# A nanobody against bacteriohemerythrin

The nanobody in this study covers a largely helical surface of bacteriohemerythrin from Geobacteraceae. Glutamates lie there beside small hydrophobic side chains, and a loop bearing an arginine borders the patch. All structures are computed, and the effect of each sequence change is inferred from them rather than measured.

Target sequence: MPLFVWKKDYSVGVDLLDDHHKNLFRILNVLYENTMQPRVVDEVLPIIAELREYTRYHFAAEELHMQDKGFPEITDHIVKHRNFTHQIEELQSQHRNDDLEDTRKLIVVLGNWLLNHVLVEDRKYSEWHKGDGI

Starting nanobody: QVQLVESGGGLVRPGGSLRLSCAASGSISFLNVMGWYRQAPGKQRELVARIYFFSTKKYADSVKGRFTISRDNAKNAVYLQMNSLKPEDTAVYYCNAYNLFGNYDDYWGQGTQVTVSS

Structure prediction before any mutation:
Amino acid sequence: MPLFVWKKDYSVGVDLLDDHHKNLFRILNVLYENTMQPRVVDEVLPIIAELREYTRYHFAAEELHMQDKGFPEITDHIVKHRNFTHQIEELQSQHRNDDLEDTRKLIVVLGNWLLNHVLVEDRKYSEWHKGDGI
Amino acid sequence: QVQLVESGGGLVRPGGSLRLSCAASGSISFLNVMGWYRQAPGKQRELVARIYFFSTKKYADSVKGRFTISRDNAKNAVYLQMNSLKPEDTAVYYCNAYNLFGNYDDYWGQGTQVTVSS
């Protein structure tokens, strides 16, 4: 299973948002590790809840950034954020069903989705400038 | 190096309330977990409550509905509101913190005495 590792080409040019993206990948890595080699205390459900809350925190900061720039596609971007949040709730449901293999598969899916979102969708606002091709 | 300092312990009558505080000094990592353990004389140290960075909480069954854990992330501080105190809550209460990442070392406070007595 791939380890999610931050690379410089994932940057959106905003230090705060880049730090949030790094931390989201760190949470996913910790969650994956806990499904592979559980510690003495089962922390998987609490870590899924932390992923959900950090994602909401990050999306709020990102949406504010897009609003402050006047980014015209913000509504479409917010829809993608809602879809990701829904998938985290599905991950929580899968773990409650005590199916660790499916839980691990969903963590990988979420991580790949997040990477693609950063590389494709977030670049739309990071490379957009008011008056440049609207 | 992280140092944890507890305060707010004391002597209280059954049914009373206390609020414990703990602040971390030094550098503590993002996405830390803070909590409270207690140890009564002759007993093993036991979890009382734990709070994750974004306020996910866990409680020991014996304190659910009576104790409330909270945190202030700007201050790296954790609080335990203890209501409806019972004699069996008498213990030394220890603040604990650890990171979800890295070497998994726990940090511990020196403890604060809580005594519930008529």

Numbering runs sequentially along each chain, not by an antibody scheme. Target residues are always labeled as such, and all others belong to the nanobody. Each mutant is made from, and compared with, the best design so far, called the current lead.

Mutant 1 is R50→I/F54→M/Y98→N. In CDR2, R50 grazes target V41, while F54 lies against target E50, E53 and Y54 and makes a backbone hydrogen bond to that E50. In CDR3, Y98 hydrogen-bonds to target E43. The mutant is disfavored by the calculation and has no reliable binding geometry. Removing two aromatic side chains from the interface may be responsible, but their effects cannot be separated.

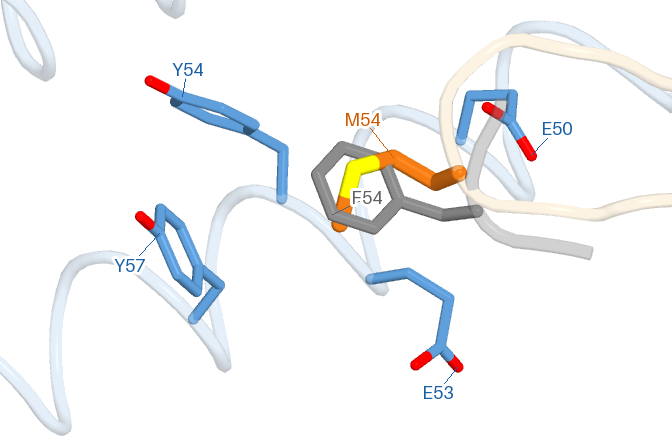
F54→M near target E50, E53, Y54 and Y57, with the old side chain gray, the new one orange and target residues blue. The close-ups each come from a single predicted structure, whose polar contacts are dashed; only those that persist from model to model count as bonds in the text.

Mutant 2, F53→L/F54→I/Y104→S, alters the backbone hydrogen-bonding pair at target E50, along with a CDR3 tyrosine that rests on and hydrogen-bonds to target R39. Computed binding goes down, and the complex cannot be placed with confidence. Leucine and isoleucine retain hydrophobicity but lack a flat ring, and serine is probably too short to cover the arginine.

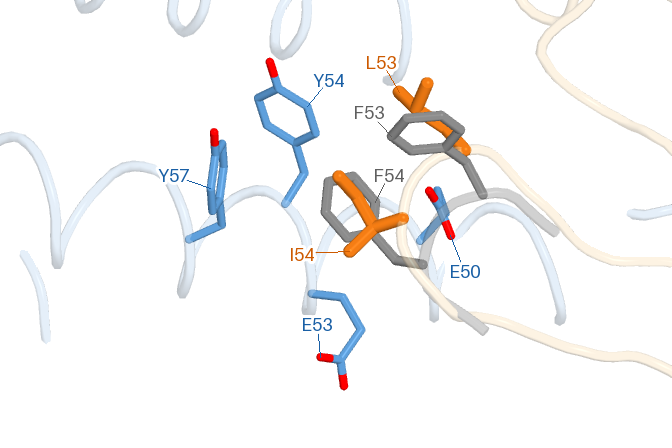
F54→I and F53→L beside target E50, E53, Y54 and Y57.

Mutant 3 combines F30→I/R50→Y/F53→H/Y98→R. F30, in CDR1, contacts target N23 and Y54. R50 skims target V41, and F53 and Y98 hydrogen-bond to target E50 and E43, respectively. This mutant is expected to be a weaker binder. With no dependable pose, the loss cannot be traced to any one replacement.

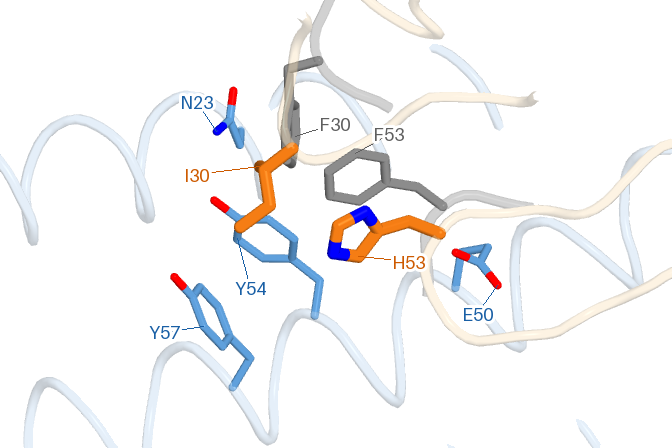
F30→I and F53→H with target N23, E50, Y54 and Y57.

Mutant 4 is F53→Q/S55→G/Y98→R. F53 meets target E50 through its backbone, S55 only brushes that glutamate, and Y98 hydrogen-bonds to target E43. Predicted affinity rises, and this becomes the current lead. R98 and the retained R50 both form salt bridges with target E43. Q53 keeps the backbone bond to target E50, and G55 and T56 add their own. Y104 gains target V40, while F30 leaves target Y54, L31 leaves target I27 and T56 leaves target P46. Charge pairing and a CDR2 backbone better fitted around the glutamate are plausible causes. Y98→R also appears in mutant 3, so it does not guarantee a gain.

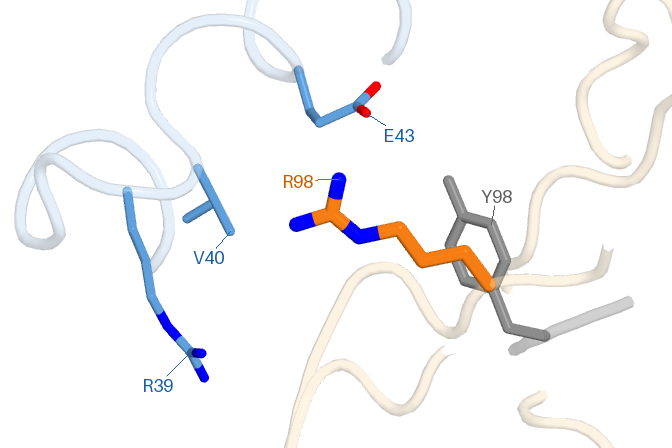
Y98→R near target R39, V40 and E43.

Mutant 5 carries F30→P/G102→E/N103→S. In the current lead, F30 spans target N23, R26 and I27. G102 has no persistent contact, and N103 just reaches target R39. The calculation disfavors the combination. P30 only grazes target N23, and neither E102 nor S103 adds a contact. T56 and F101 gain target P46 and R26, respectively, but L31 loses target V30, and the hydrogen bonds from G55 to target E50 and from Y104 to target N34 disappear. Reduced coverage by CDR1 may contribute.

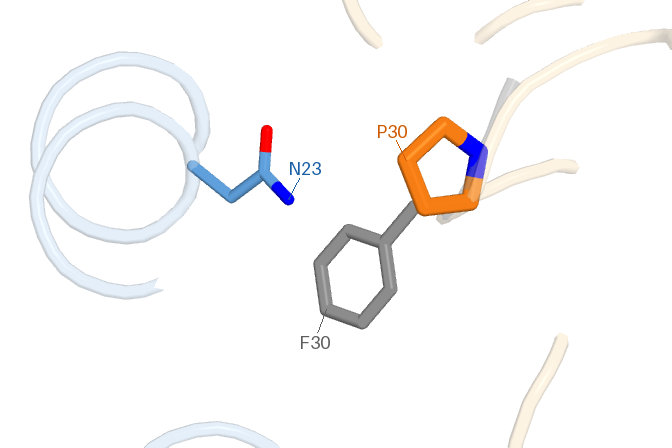
F30→P near target N23, with the old binder laid onto the new pose.

Mutant 6 is Y52→F/F101→I/N103→S. Y52 hydrogen-bonds to target E43 and lies against target P46 and E50, F101 covers target V30, and N103 lightly touches target R39. Computed binding goes down sharply, with no trustworthy pose. Phenylalanine lacks the hydroxyl that can bond to a carboxylate, a possible cause, although the loss of the ring at 101 could matter too.

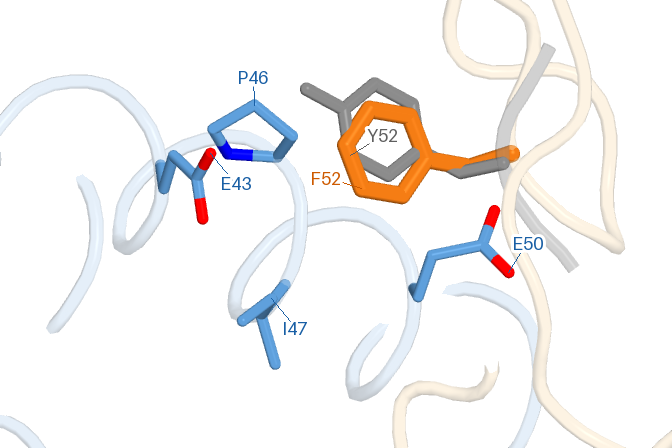
Y52→F among target E43, P46, I47 and E50.

Mutant 7 has the single replacement F101→Y, which adds a hydroxyl to the ring lying on target V30. It is favored by the calculation and takes over as the current lead. Y101 keeps that contact, and Y52 now also presses against target E43. A tyrosine may suit a hydrophobic spot with polar surroundings, but no new hydrogen bond appears, and the contacts do not fully explain the gain.

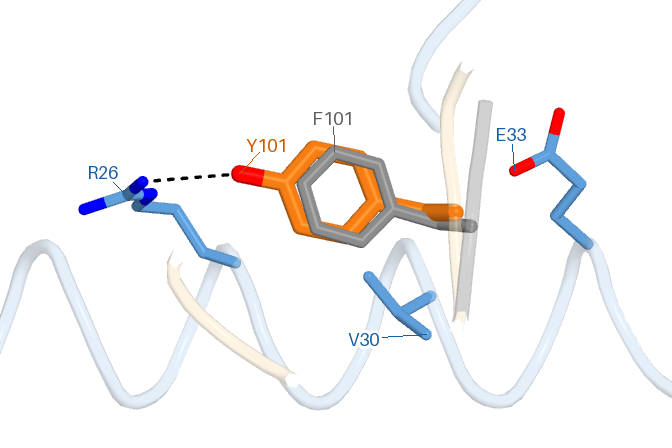
F101→Y beside target R26, V30 and E33.

Mutant 8, L100→S, changes a CDR3 leucine that sits against target E43 and I47. Predicted affinity falls steeply. Serine loses both contacts and only brushes target V30. Although Y52 picks up target I47, F30 loses target I27, L31 loses target I47 and T56 loses target A49. The leucine probably fills a space that a small polar group cannot, helping to seat the neighboring loops.

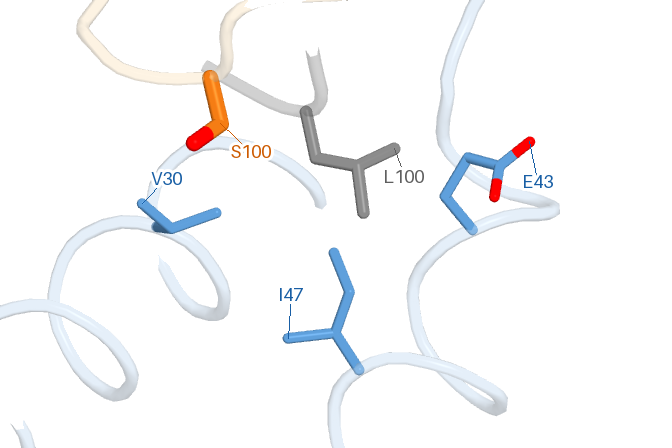
L100→S with target V30, E43 and I47.

Mutant 9 is F30→P/N99→D/N103→S. Of the three original residues, only F30 has steady contacts, with target N23, R26 and I27. A much weaker binder is expected, and no convincing pose emerges. Besides losing the CDR1 ring, the mutant brings negative charge toward an acidic surface, and either change could be costly.

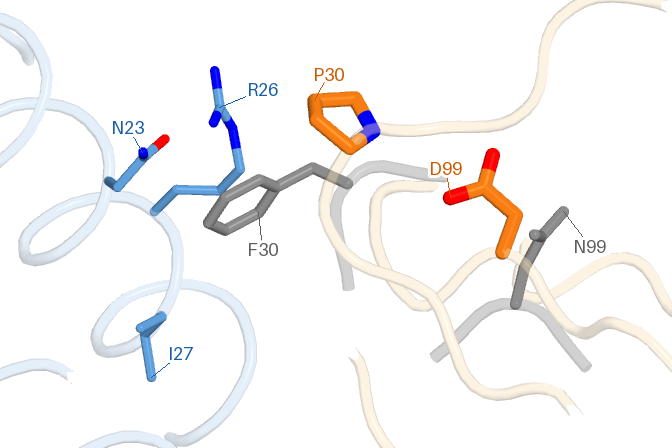
F30→P and N99→D, shown with target N23, R26 and I27.

Mutant 10, Y52→W/F54→K/T56→E, is confined to CDR2. Y52 contacts target E43, P46 and E50, F54 contacts target I27, E50 and Y54, and T56 lies against target A49 while hydrogen-bonding to target E50. The calculation strongly disfavors it and leaves its placement uncertain. Tryptophan may crowd the site, lysine removes an aromatic face, and E56 would put like charges close together.

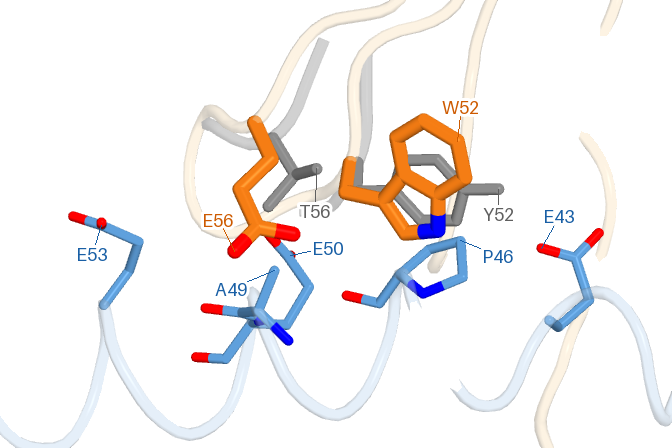
Y52→W and T56→E near target E43, P46, A49, E50 and E53, with the mutant laid onto the earlier design's pose.

Mutant 11 brings together I28→S/L31→F/G102→E/N103→S. L31 rests on target V30 and I47, G102 skims target E33, and the other two make no lasting contact. Computed binding drops a long way, and the pose is unresolved. Repulsion between E102 and target E33 is conceivable, but the result says little about any individual replacement.

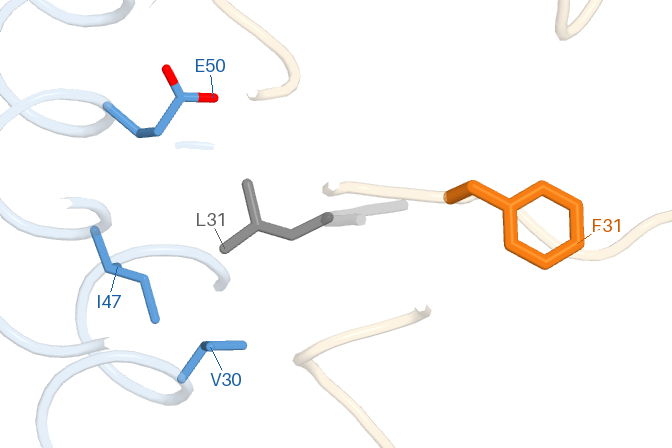
L31→F near target V30, I47 and E50, with the mutant laid onto the earlier design's pose.

Mutant 12 is F30→P/G102→E/Y104→R/D106→E. F30 covers target N23, R26 and I27. Y104 hydrogen-bonds to target E33 and lies over target R39 and V40, G102 grazes target E33, and D106 has no steady partner. Predicted affinity falls markedly. R104 makes a salt bridge with target E33 and a hydrogen bond to target N34, but gives up the loop contacts. P30 scarcely reaches target R26, neither new glutamate engages, and Y52 loses its bond to target E43. The new charge pair apparently cannot offset these losses.

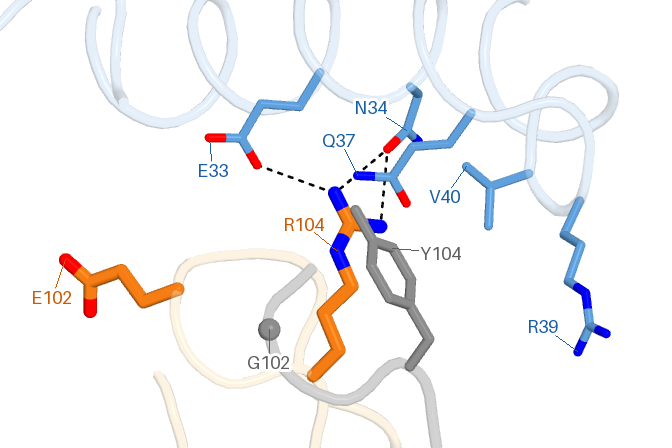
Y104→R and G102→E with target E33, N34, Q37, R39 and V40.

Mutant 13 isolates F30→P, at the ring that spans target N23, R26 and I27. It is expected to be a far weaker binder. Proline keeps only the contact with target R26, and L31 loses target I47. With the rest of the current lead unchanged, nothing seems to make up for the surface that phenylalanine covered.

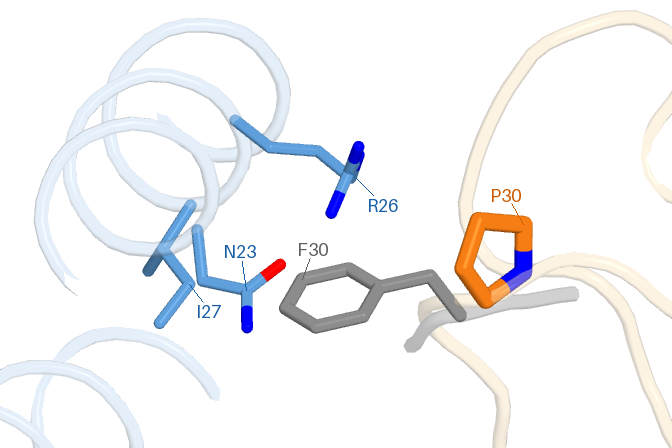
F30→P beside target N23, R26 and I27.

Mutant 14 is F30→P/Y104→G/D105→E. F30 has the same CDR1 contacts, Y104 engages target E33, R39 and V40, and D105 has no regular partner. Computed binding goes down heavily. Neither P30 nor E105 holds a contact, G104 merely grazes target R39, and L31 and T56 lose target I47 and A49, respectively. Both edges of the interface appear to be stripped, though F30→P is already costly alone.

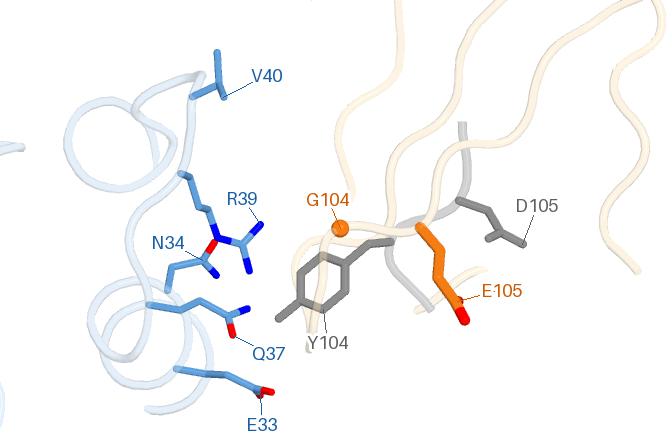
Y104→G and D105→E, shown with target E33, N34, Q37, R39 and V40.

Mutant 15 combines F30→P/L31→F/V33→L/Y104→K. F30 and L31 together cover target N23, R26, I27, V30 and I47. V33 has no steady contact, and Y104 links target E33 with target R39 and V40. The mutant is strongly disfavored by the calculation. P30 contacts target R26, F31 reaches target I27, V30 and E50, and L33 brushes target E43. Y101 and G102 gain contacts with target E33, but K104 only skims target E33, N34 and Q37. Loss of the tyrosine's broad contact may outweigh what F31 supplies.

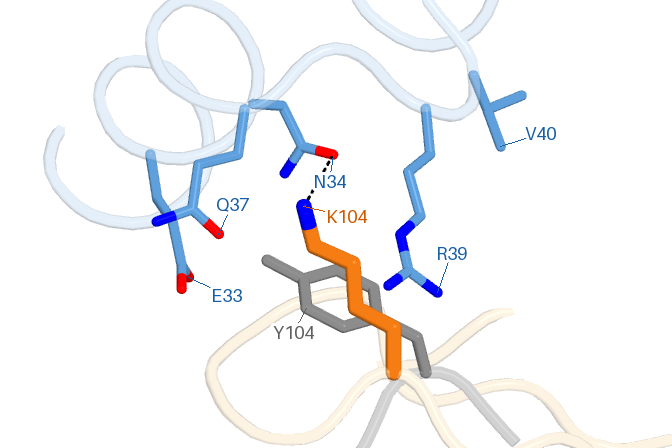
Y104→K near target E33, N34, Q37, R39 and V40.

Mutant 16 is F30→P/L31→F/V33→A/K58→V. F30 again starts on target N23, R26 and I27, and L31 on target V30 and I47, while V33 and K58 lack steady contacts. Predicted affinity rises, making this the current lead. P30 forms a backbone hydrogen bond to target R26, and F31 covers target I27, V30 and I47. F54 gains target N23, Y52 trades target E50 for I47, and T56 swaps a hydrogen bond to target E50 for one to E53. The rings at 31 and 54 seem to take over the surface vacated by F30. Mutant 15 shares the first two replacements, so keeping Y104, or introducing A33 or V58, probably matters too, although these last two make no lasting contact.

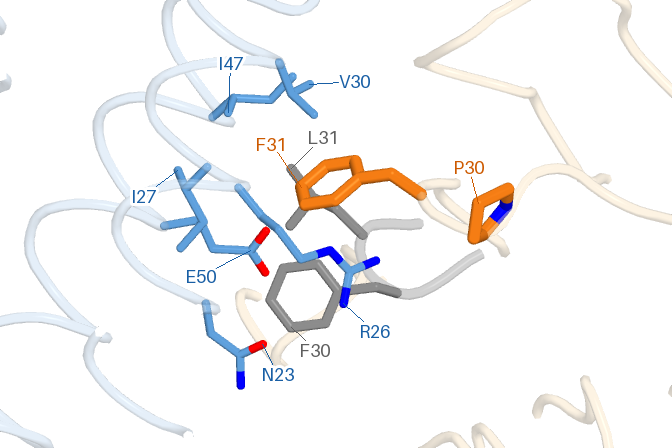
L31→F and F30→P with target N23, R26, I27, V30, I47 and E50.

Mutant 17 is I28→S/L100→Y/G102→E. I28 has no persistent contact, L100 lies against target E43, and G102 just touches target E33. Computed binding goes down sharply, and the pose shifts. Y100 lies on target V30 instead, while S28 and E102 find no partner. V58 gains target P46, but P30 loses its bond to target R26 and F31 leaves target I27 and V30. The bulkier tyrosine may displace F31, though its effect is not isolated.

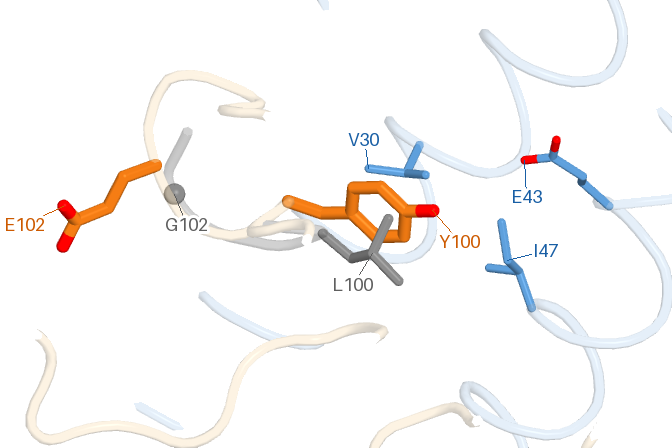
L100→Y and G102→E, shown with target V30, E43 and I47, with the old binder laid onto the new pose.

The best design overall is mutant 16, which also carries the replacements of mutants 4 and 7. Its interface is predicted with confidence, and it is expected to be a much stronger binder than the starting nanobody.

Final nanobody: QVQLVESGGGLVRPGGSLRLSCAASGSISPFNAMGWYRQAPGKQRELVARIYQFGTKVYADSVKGRFTISRDNAKNAVYLQMNSLKPEDTAVYYCNARNLYGNYDDYWGQGTQVTVSS

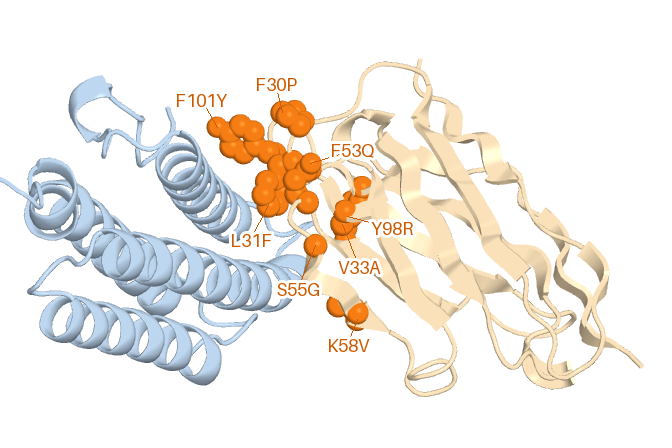
The whole final complex, with the target pale blue, the binder pale orange and side chains that differ from the start as orange spheres.

On this target, the predictions favor a binder built around the acidic residues. Target E43 pairs with arginines at 50 and 98 and with the hydroxyl of Y52, and R98 also reaches target D42 and the backbone of target R39. Target E50 is held by the backbone of residues 53 to 56, with glycine at 55, while T56 bonds to target E53.

Around these polar anchors, the predictions favor aromatic cover: F31 over target I27, V30 and I47, F54 over target I27 and Y54, Y101 over target V30 and E33, and Y104 against the target loop at Q37, R39 and V40. A medium-sized hydrophobic side chain, leucine, suits position 100.

The clearest changes to avoid are serine at 100 and proline at 30 without compensating replacements, each strongly disfavored alone. Mutants that replace Y52, F54 or Y104, or add negative charge at 56, 99 or 102, are also all predicted to bind more weakly, although each carries other replacements that may share the blame.